Nanobody variants against chemotaxis protein CheW

The starting design was a nanobody (VHH) that sat with all three CDRs against a largely β-strand surface of the bacterial chemotaxis protein CheW. All structures here were predicted, and each effect reflects a computed assessment of the interface, not a measurement.

Target sequence: MANENVEIQLVVFRLGDEEYGVPITQVQEIIHFSKPTRVPKSPPFIEGVINLRGRVIPVIDLKKRFEVEAAQYTEEARIVVVEIHGHTVGLIVSEVSEVLRLPQACIEPPPAVIAGITANYLQGVGKLEDRLLILLDLNKILTAEEENQLVQSGEAV

Starting nanobody: EVQLLESGGGEVQPGGSLRLSCAASGFAFKLYAMSWYRQAPGKQREWVSTIGAQGSTTYAESVKGRFTISRDNAKNTLYLQMSSLRAEDTAVYYCAKLNGDGGPGDEEDVSWGQGTLVTVKP

Residues are numbered sequentially along each chain, not by an antibody scheme. In CDR1, K30 and L31 rested against target I24 and V99, and L31 also met target I30 through packing and a backbone hydrogen bond. In CDR2, T50 lay against target R53 and A53 against target E29, while Q54 touched target Q28 and hydrogen-bonded to the backbone of V27. In CDR3, N99 paired backbones with target H32, to which D109 also hydrogen-bonded. Binder D101 lay against target I31 and L52, with hydrogen bonds to S34 and the R53 backbone.

Each mutant was compared with the reference, meaning the best design up to that point. Substitutions always refer to the nanobody.

1. A33→D in CDR1 was expected to reduce affinity. The alanine had only grazed target E29 and R53, and the mutant could not be placed reliably on CheW. Repulsion from E29 was one possible cause, though a simple lack of room would also fit.

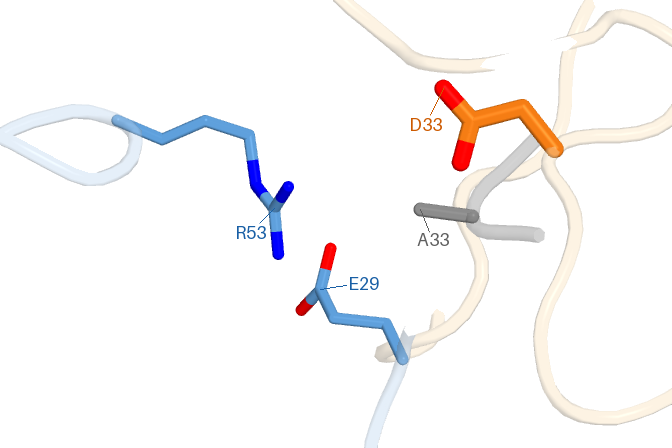
A33→D beside target E29 and R53, with the old side chain in gray, the new one in orange and target residues in blue. Here and below, any dashes link polar atoms that lie close in one sampled model; the text follows the consensus of the predictions, so the two can differ.

2. With L31→W, predicted affinity fell. Leucine had nestled against the aliphatic side chains of target I24, I30 and V99, whereas the tryptophan mutant had no dependable binding mode. The rigid indole was probably a poor fit for this patch, despite being hydrophobic.

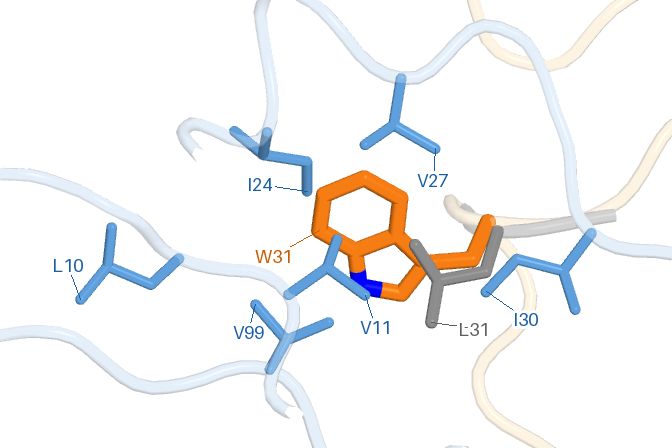
L31→W laid onto the earlier design's pose, among target residues including I24, V27, I30 and V99.

3. A33→T also lowered predicted affinity. Alanine's faint contact with target E29 and R53 gave way to an uncertain pose. Threonine is neutral, so its result and that of aspartate together pointed to size or polarity more than charge.

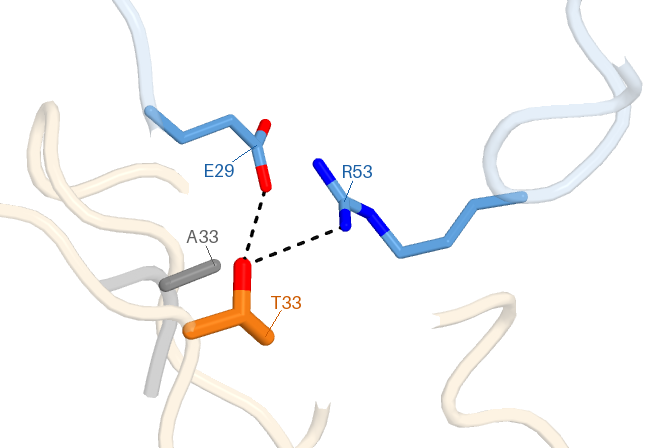
A33→T with target E29 and R53.

4. Y32→K in CDR1 was expected to reduce affinity. The tyrosine had just brushed target I30, and no trustworthy placement emerged with lysine. So light a contact explained little, although the ring may have helped support the loop.

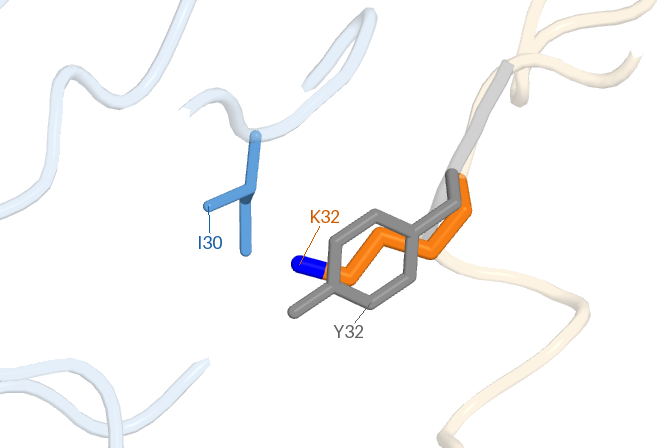
Y32→K overlaid on the earlier design's pose, next to target I30.

5. Predicted affinity fell with L31→H. The mutant had no well-defined pose to replace leucine's packing on target I24, I30 and V99 and its backbone bond to I30. Histidine and tryptophan both have flat rings, suggesting that this patch preferred an aliphatic shape.

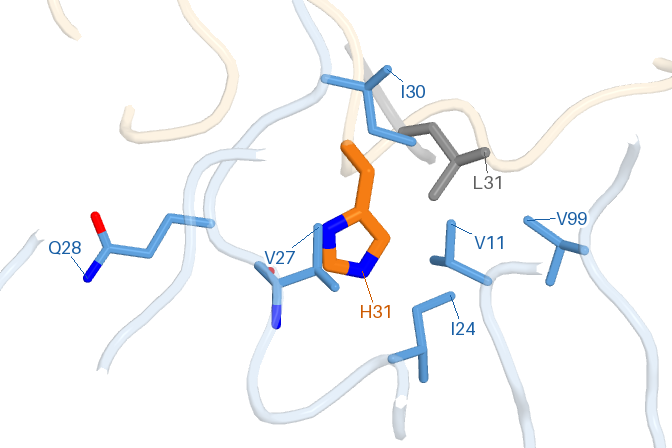
L31→H among target V11, I24, V27, Q28, I30 and V99.

6. K30→W brought predicted affinity down. Lysine had lain against target I24 and V99, and with tryptophan the position of the nanobody became uncertain. A flexible chain may have fitted beside binder L31 where a bulky ring could not.

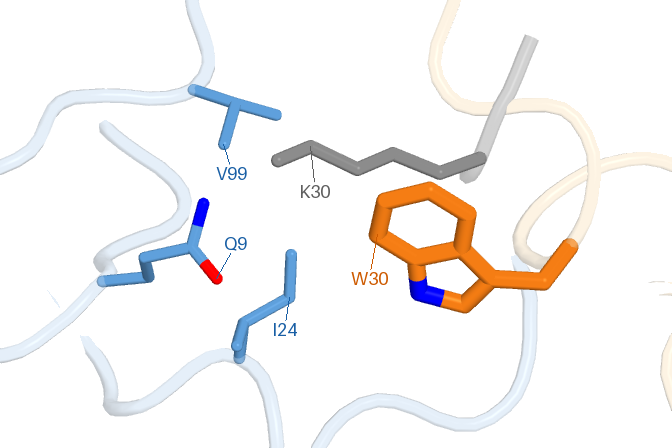
K30→W with target Q9, I24 and V99.

7. D109→N in CDR3 was expected to enhance affinity, and this mutant replaced the starting design as the reference. Aspartate had packed against and hydrogen-bonded to target H32, while the similarly sized but neutral asparagine made no lasting contact with CheW. The contacts did not explain the gain.

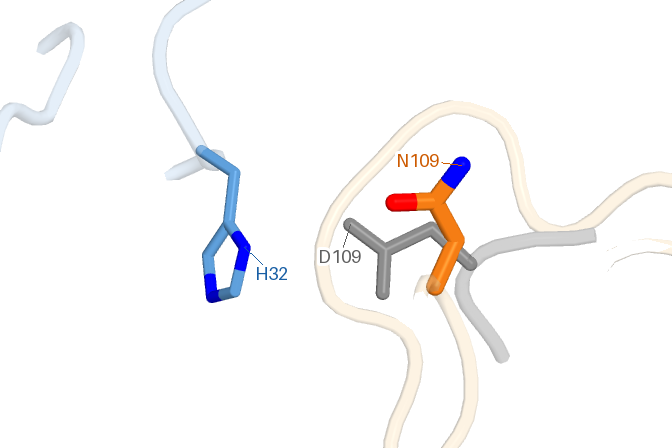
D109→N beside target H32.

8. With N99→D in CDR3, predicted affinity rose, and the substitution joined N109 in the reference. Aspartate kept the backbone hydrogen bond with target H32 and traded packing on that residue for a salt bridge to target R78. Binder N109 also settled against H32. Pairing a carboxylate with arginine was chemically sensible, but this comparison alone could not show that the bridge caused the gain.

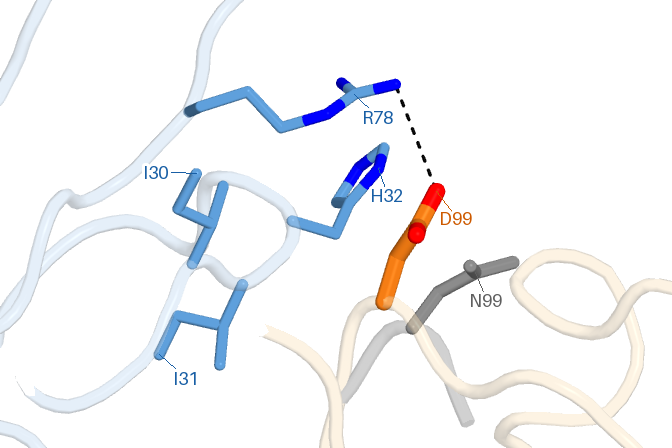
N99→D with target I30, I31, H32 and R78.

9. N109→E left predicted affinity about the same, and asparagine was retained. In the current reference, N109 both touched and hydrogen-bonded to target H32. Glutamate kept only the packing and came close to the like-charged target E75. Since an acid was tolerated here, loss of negative charge seemed an incomplete explanation for the earlier benefit of D109→N.

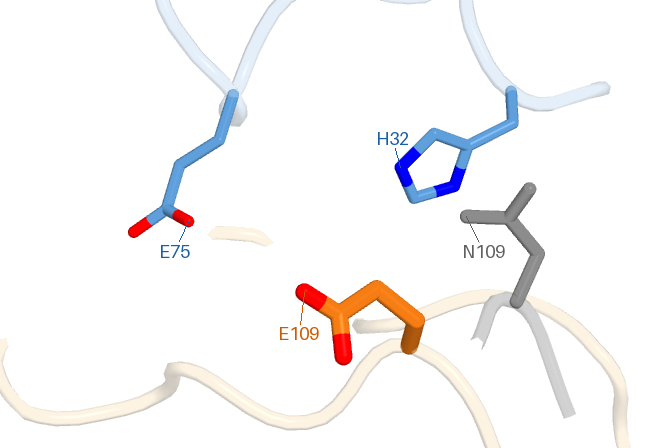
N109→E with target H32 and E75.

10. K30→A made no appreciable difference to predicted affinity and was not carried forward. Lysine's contact with target I24 disappeared, as did the salt bridge between binder D99 and target R78. The lysine side chain therefore appeared dispensable, which supported crowding as the trouble with tryptophan at this position.

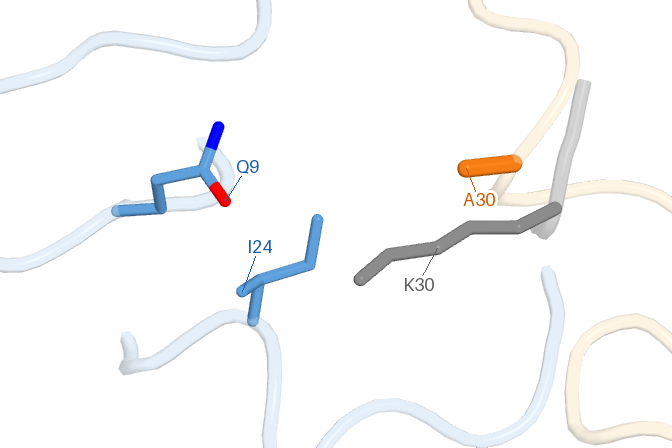
K30→A with target Q9 and I24.

11. Predicted affinity held roughly level with A28→L in CDR1, so the reference stood. Alanine had skimmed target V99, whereas leucine rested on target E98. Binder K30 and L31 gained contact with target V99, and L31 exchanged target V27 for V11, while binder D99 lost its bridge to target R78. The packing was rearranged without evident net benefit.

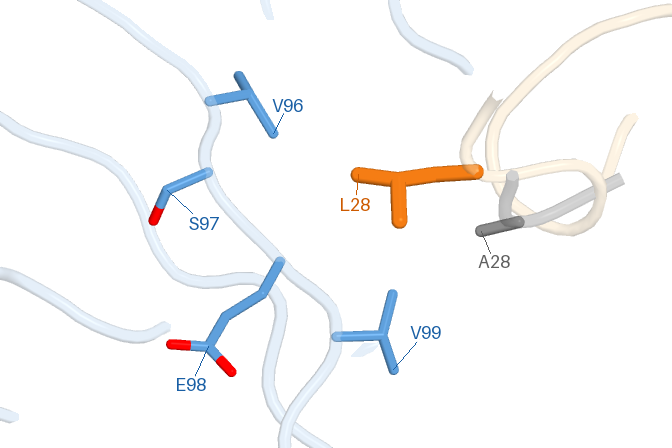
A28→L alongside target V96, S97, E98 and V99.

12. A33→Y was expected to reduce affinity sharply. Where alanine had lightly met target E29 and R53, tyrosine left the complex without a credible pose. Acidic, small polar and aromatic replacements had now all fared worse, most simply because there was little room for more than a methyl group.

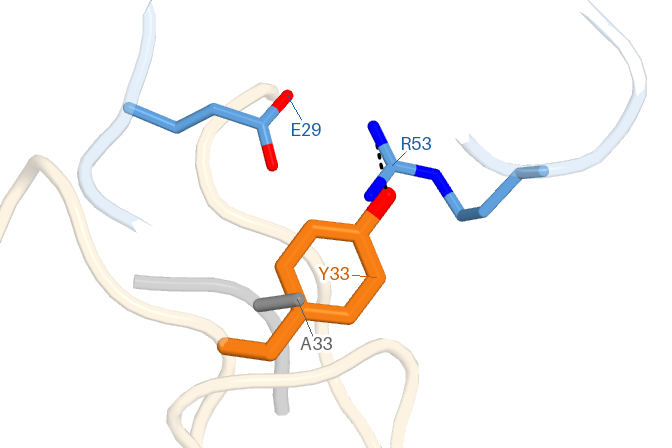
A33→Y with target E29 and R53.

13. D99→H had little effect on predicted affinity, and aspartate stayed. Histidine gave up the salt bridge to target R78 but preserved the backbone bond with target H32, and binder A53 gained a backbone hydrogen bond to target E29. Either the bridge contributed little or the new bond made up for it.

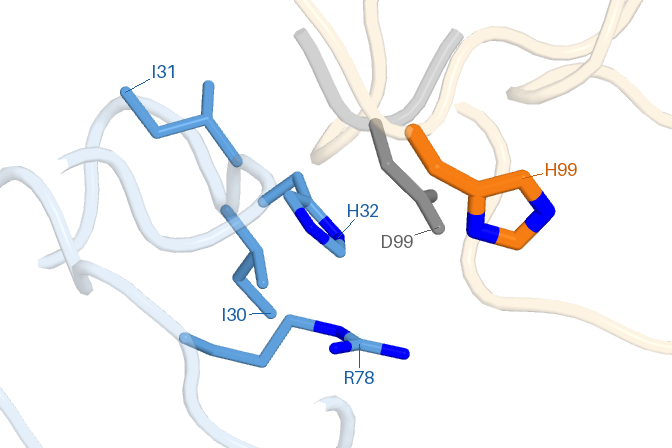
D99→H with target I30, I31, H32 and R78.

14. Predicted affinity fell steeply with G100→P in CDR3. Glycine had made only glancing contact with target I31, H32 and R53, and proline packed against target I31 and L52. However, neighbouring binder D99 lost its backbone-to-backbone bond with target H32 and formed a different hydrogen bond to that residue. Proline's constrained backbone probably pulled the loop out of register, at a cost the added packing could not repay.

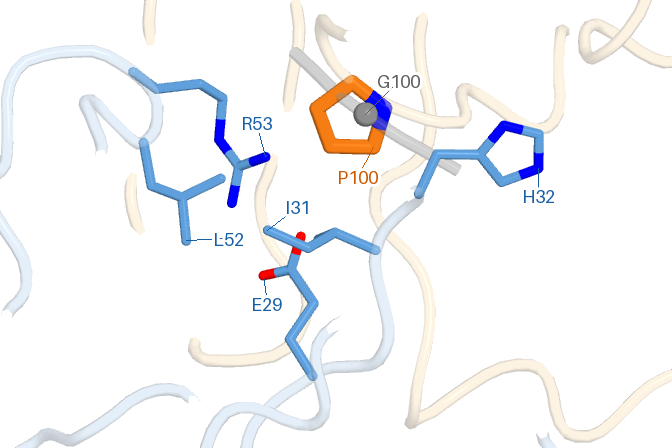
G100→P among target E29, I31, H32, L52 and R53.

15. Q54→T in CDR2 was expected to reduce affinity. In the reference, glutamine lay against target Q28 and hydrogen-bonded to its backbone. Threonine kept the packing but lost the bond, probably because it was too short to reach. A new backbone hydrogen bond from binder D101 to target R53 did not appear to compensate.

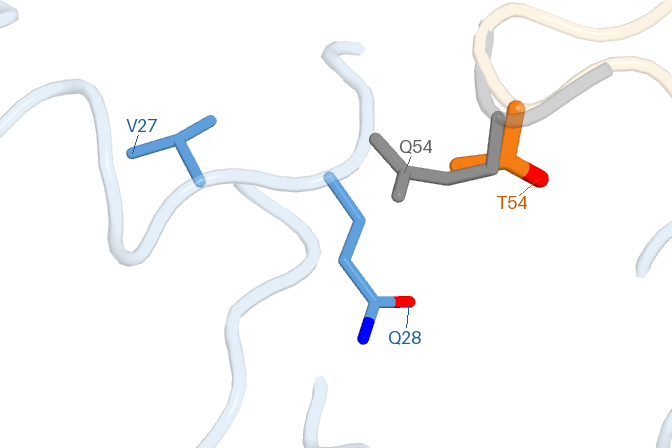
Q54→T with target V27 and Q28.

16. With D99→K, predicted affinity was essentially unchanged, and the reference was kept. Lysine lost the bridge to target R78 but packed on target H32 and maintained the backbone bond there. Binder N109 came away from H32, while binder A53 gained a backbone hydrogen bond to target E29. Tolerance of a charge reversal argued against an essential salt bridge, and left unexplained why asparagine, with the same backbone bond, had done worse than aspartate.

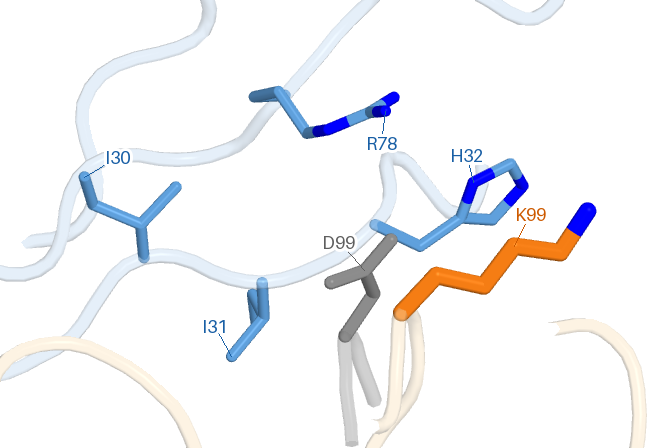
D99→K with target I30, I31, H32 and R78.

17. S56→D in CDR2 raised predicted affinity, and the mutant became the reference. Serine had made no consistent contact with CheW. Aspartate formed a salt bridge with target R53, which plausibly outweighed its closeness to the negative charge of target E29. Binder A53 also gained the backbone hydrogen bond to E29, though that bond had appeared in earlier mutants without an improvement.

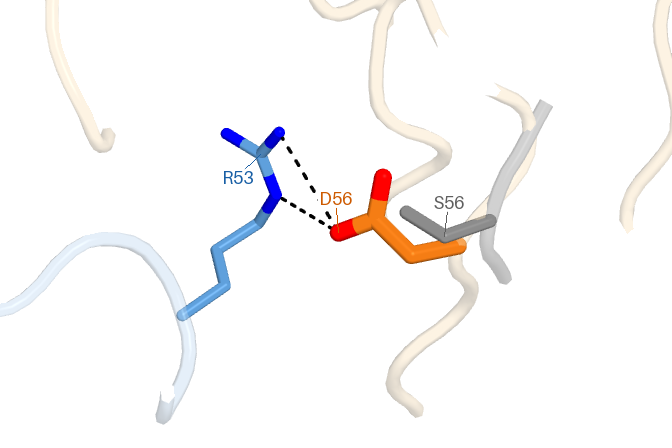
S56→D beside target R53.

The best design overall combined S56→D, N99→D and D109→N. Its predicted affinity was far above that of the starting design, and its interface was modelled with confidence.

Final nanobody: EVQLLESGGGEVQPGGSLRLSCAASGFAFKLYAMSWYRQAPGKQREWVSTIGAQGDTTYAESVKGRFTISRDNAKNTLYLQMSSLRAEDTAVYYCAKLDGDGGPGDEENVSWGQGTLVTVKP

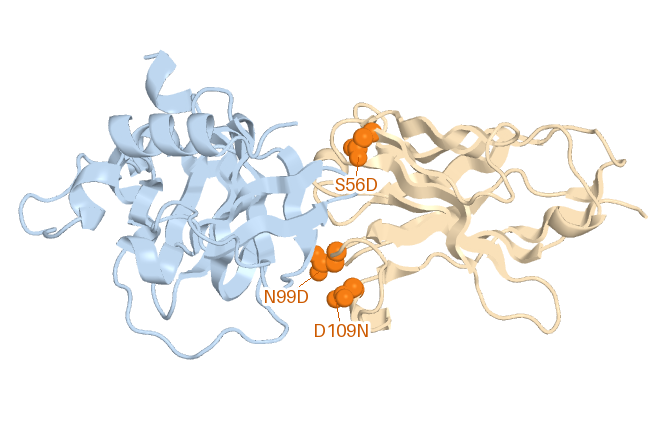
The whole final complex, with CheW in pale blue, the nanobody in pale orange and the side chains that differ from the start as orange spheres.

Taken together, the predictions favored a binder that followed the CheW strand from Q28 to H32 and hydrogen-bonded to its backbone. That meant an aliphatic leucine at binder position 31, against target I24, V27 and I30, and a long polar glutamine at 54, reaching the backbone of target Q28. It also meant backbone pairing between binder 99 and target H32, with a flexible glycine at 100. Around this core, the favored binder residues were tyrosine at 32, a small alanine at 33 and an aspartate at 56 facing target R53.

Charge appeared to matter less elsewhere on the binder. Aspartate, histidine and lysine were comparable at 99, as were asparagine and glutamate at 109, and either alanine at 30 or leucine at 28 was tolerated. The predictions disfavored tryptophan at 30, aromatic rings at 31, lysine at 32, the shorter threonine at 54, asparagine at 99 and aspartate at 109. Every enlargement tried at 33 lowered predicted affinity, and the heaviest losses came from tyrosine there and from proline at 100.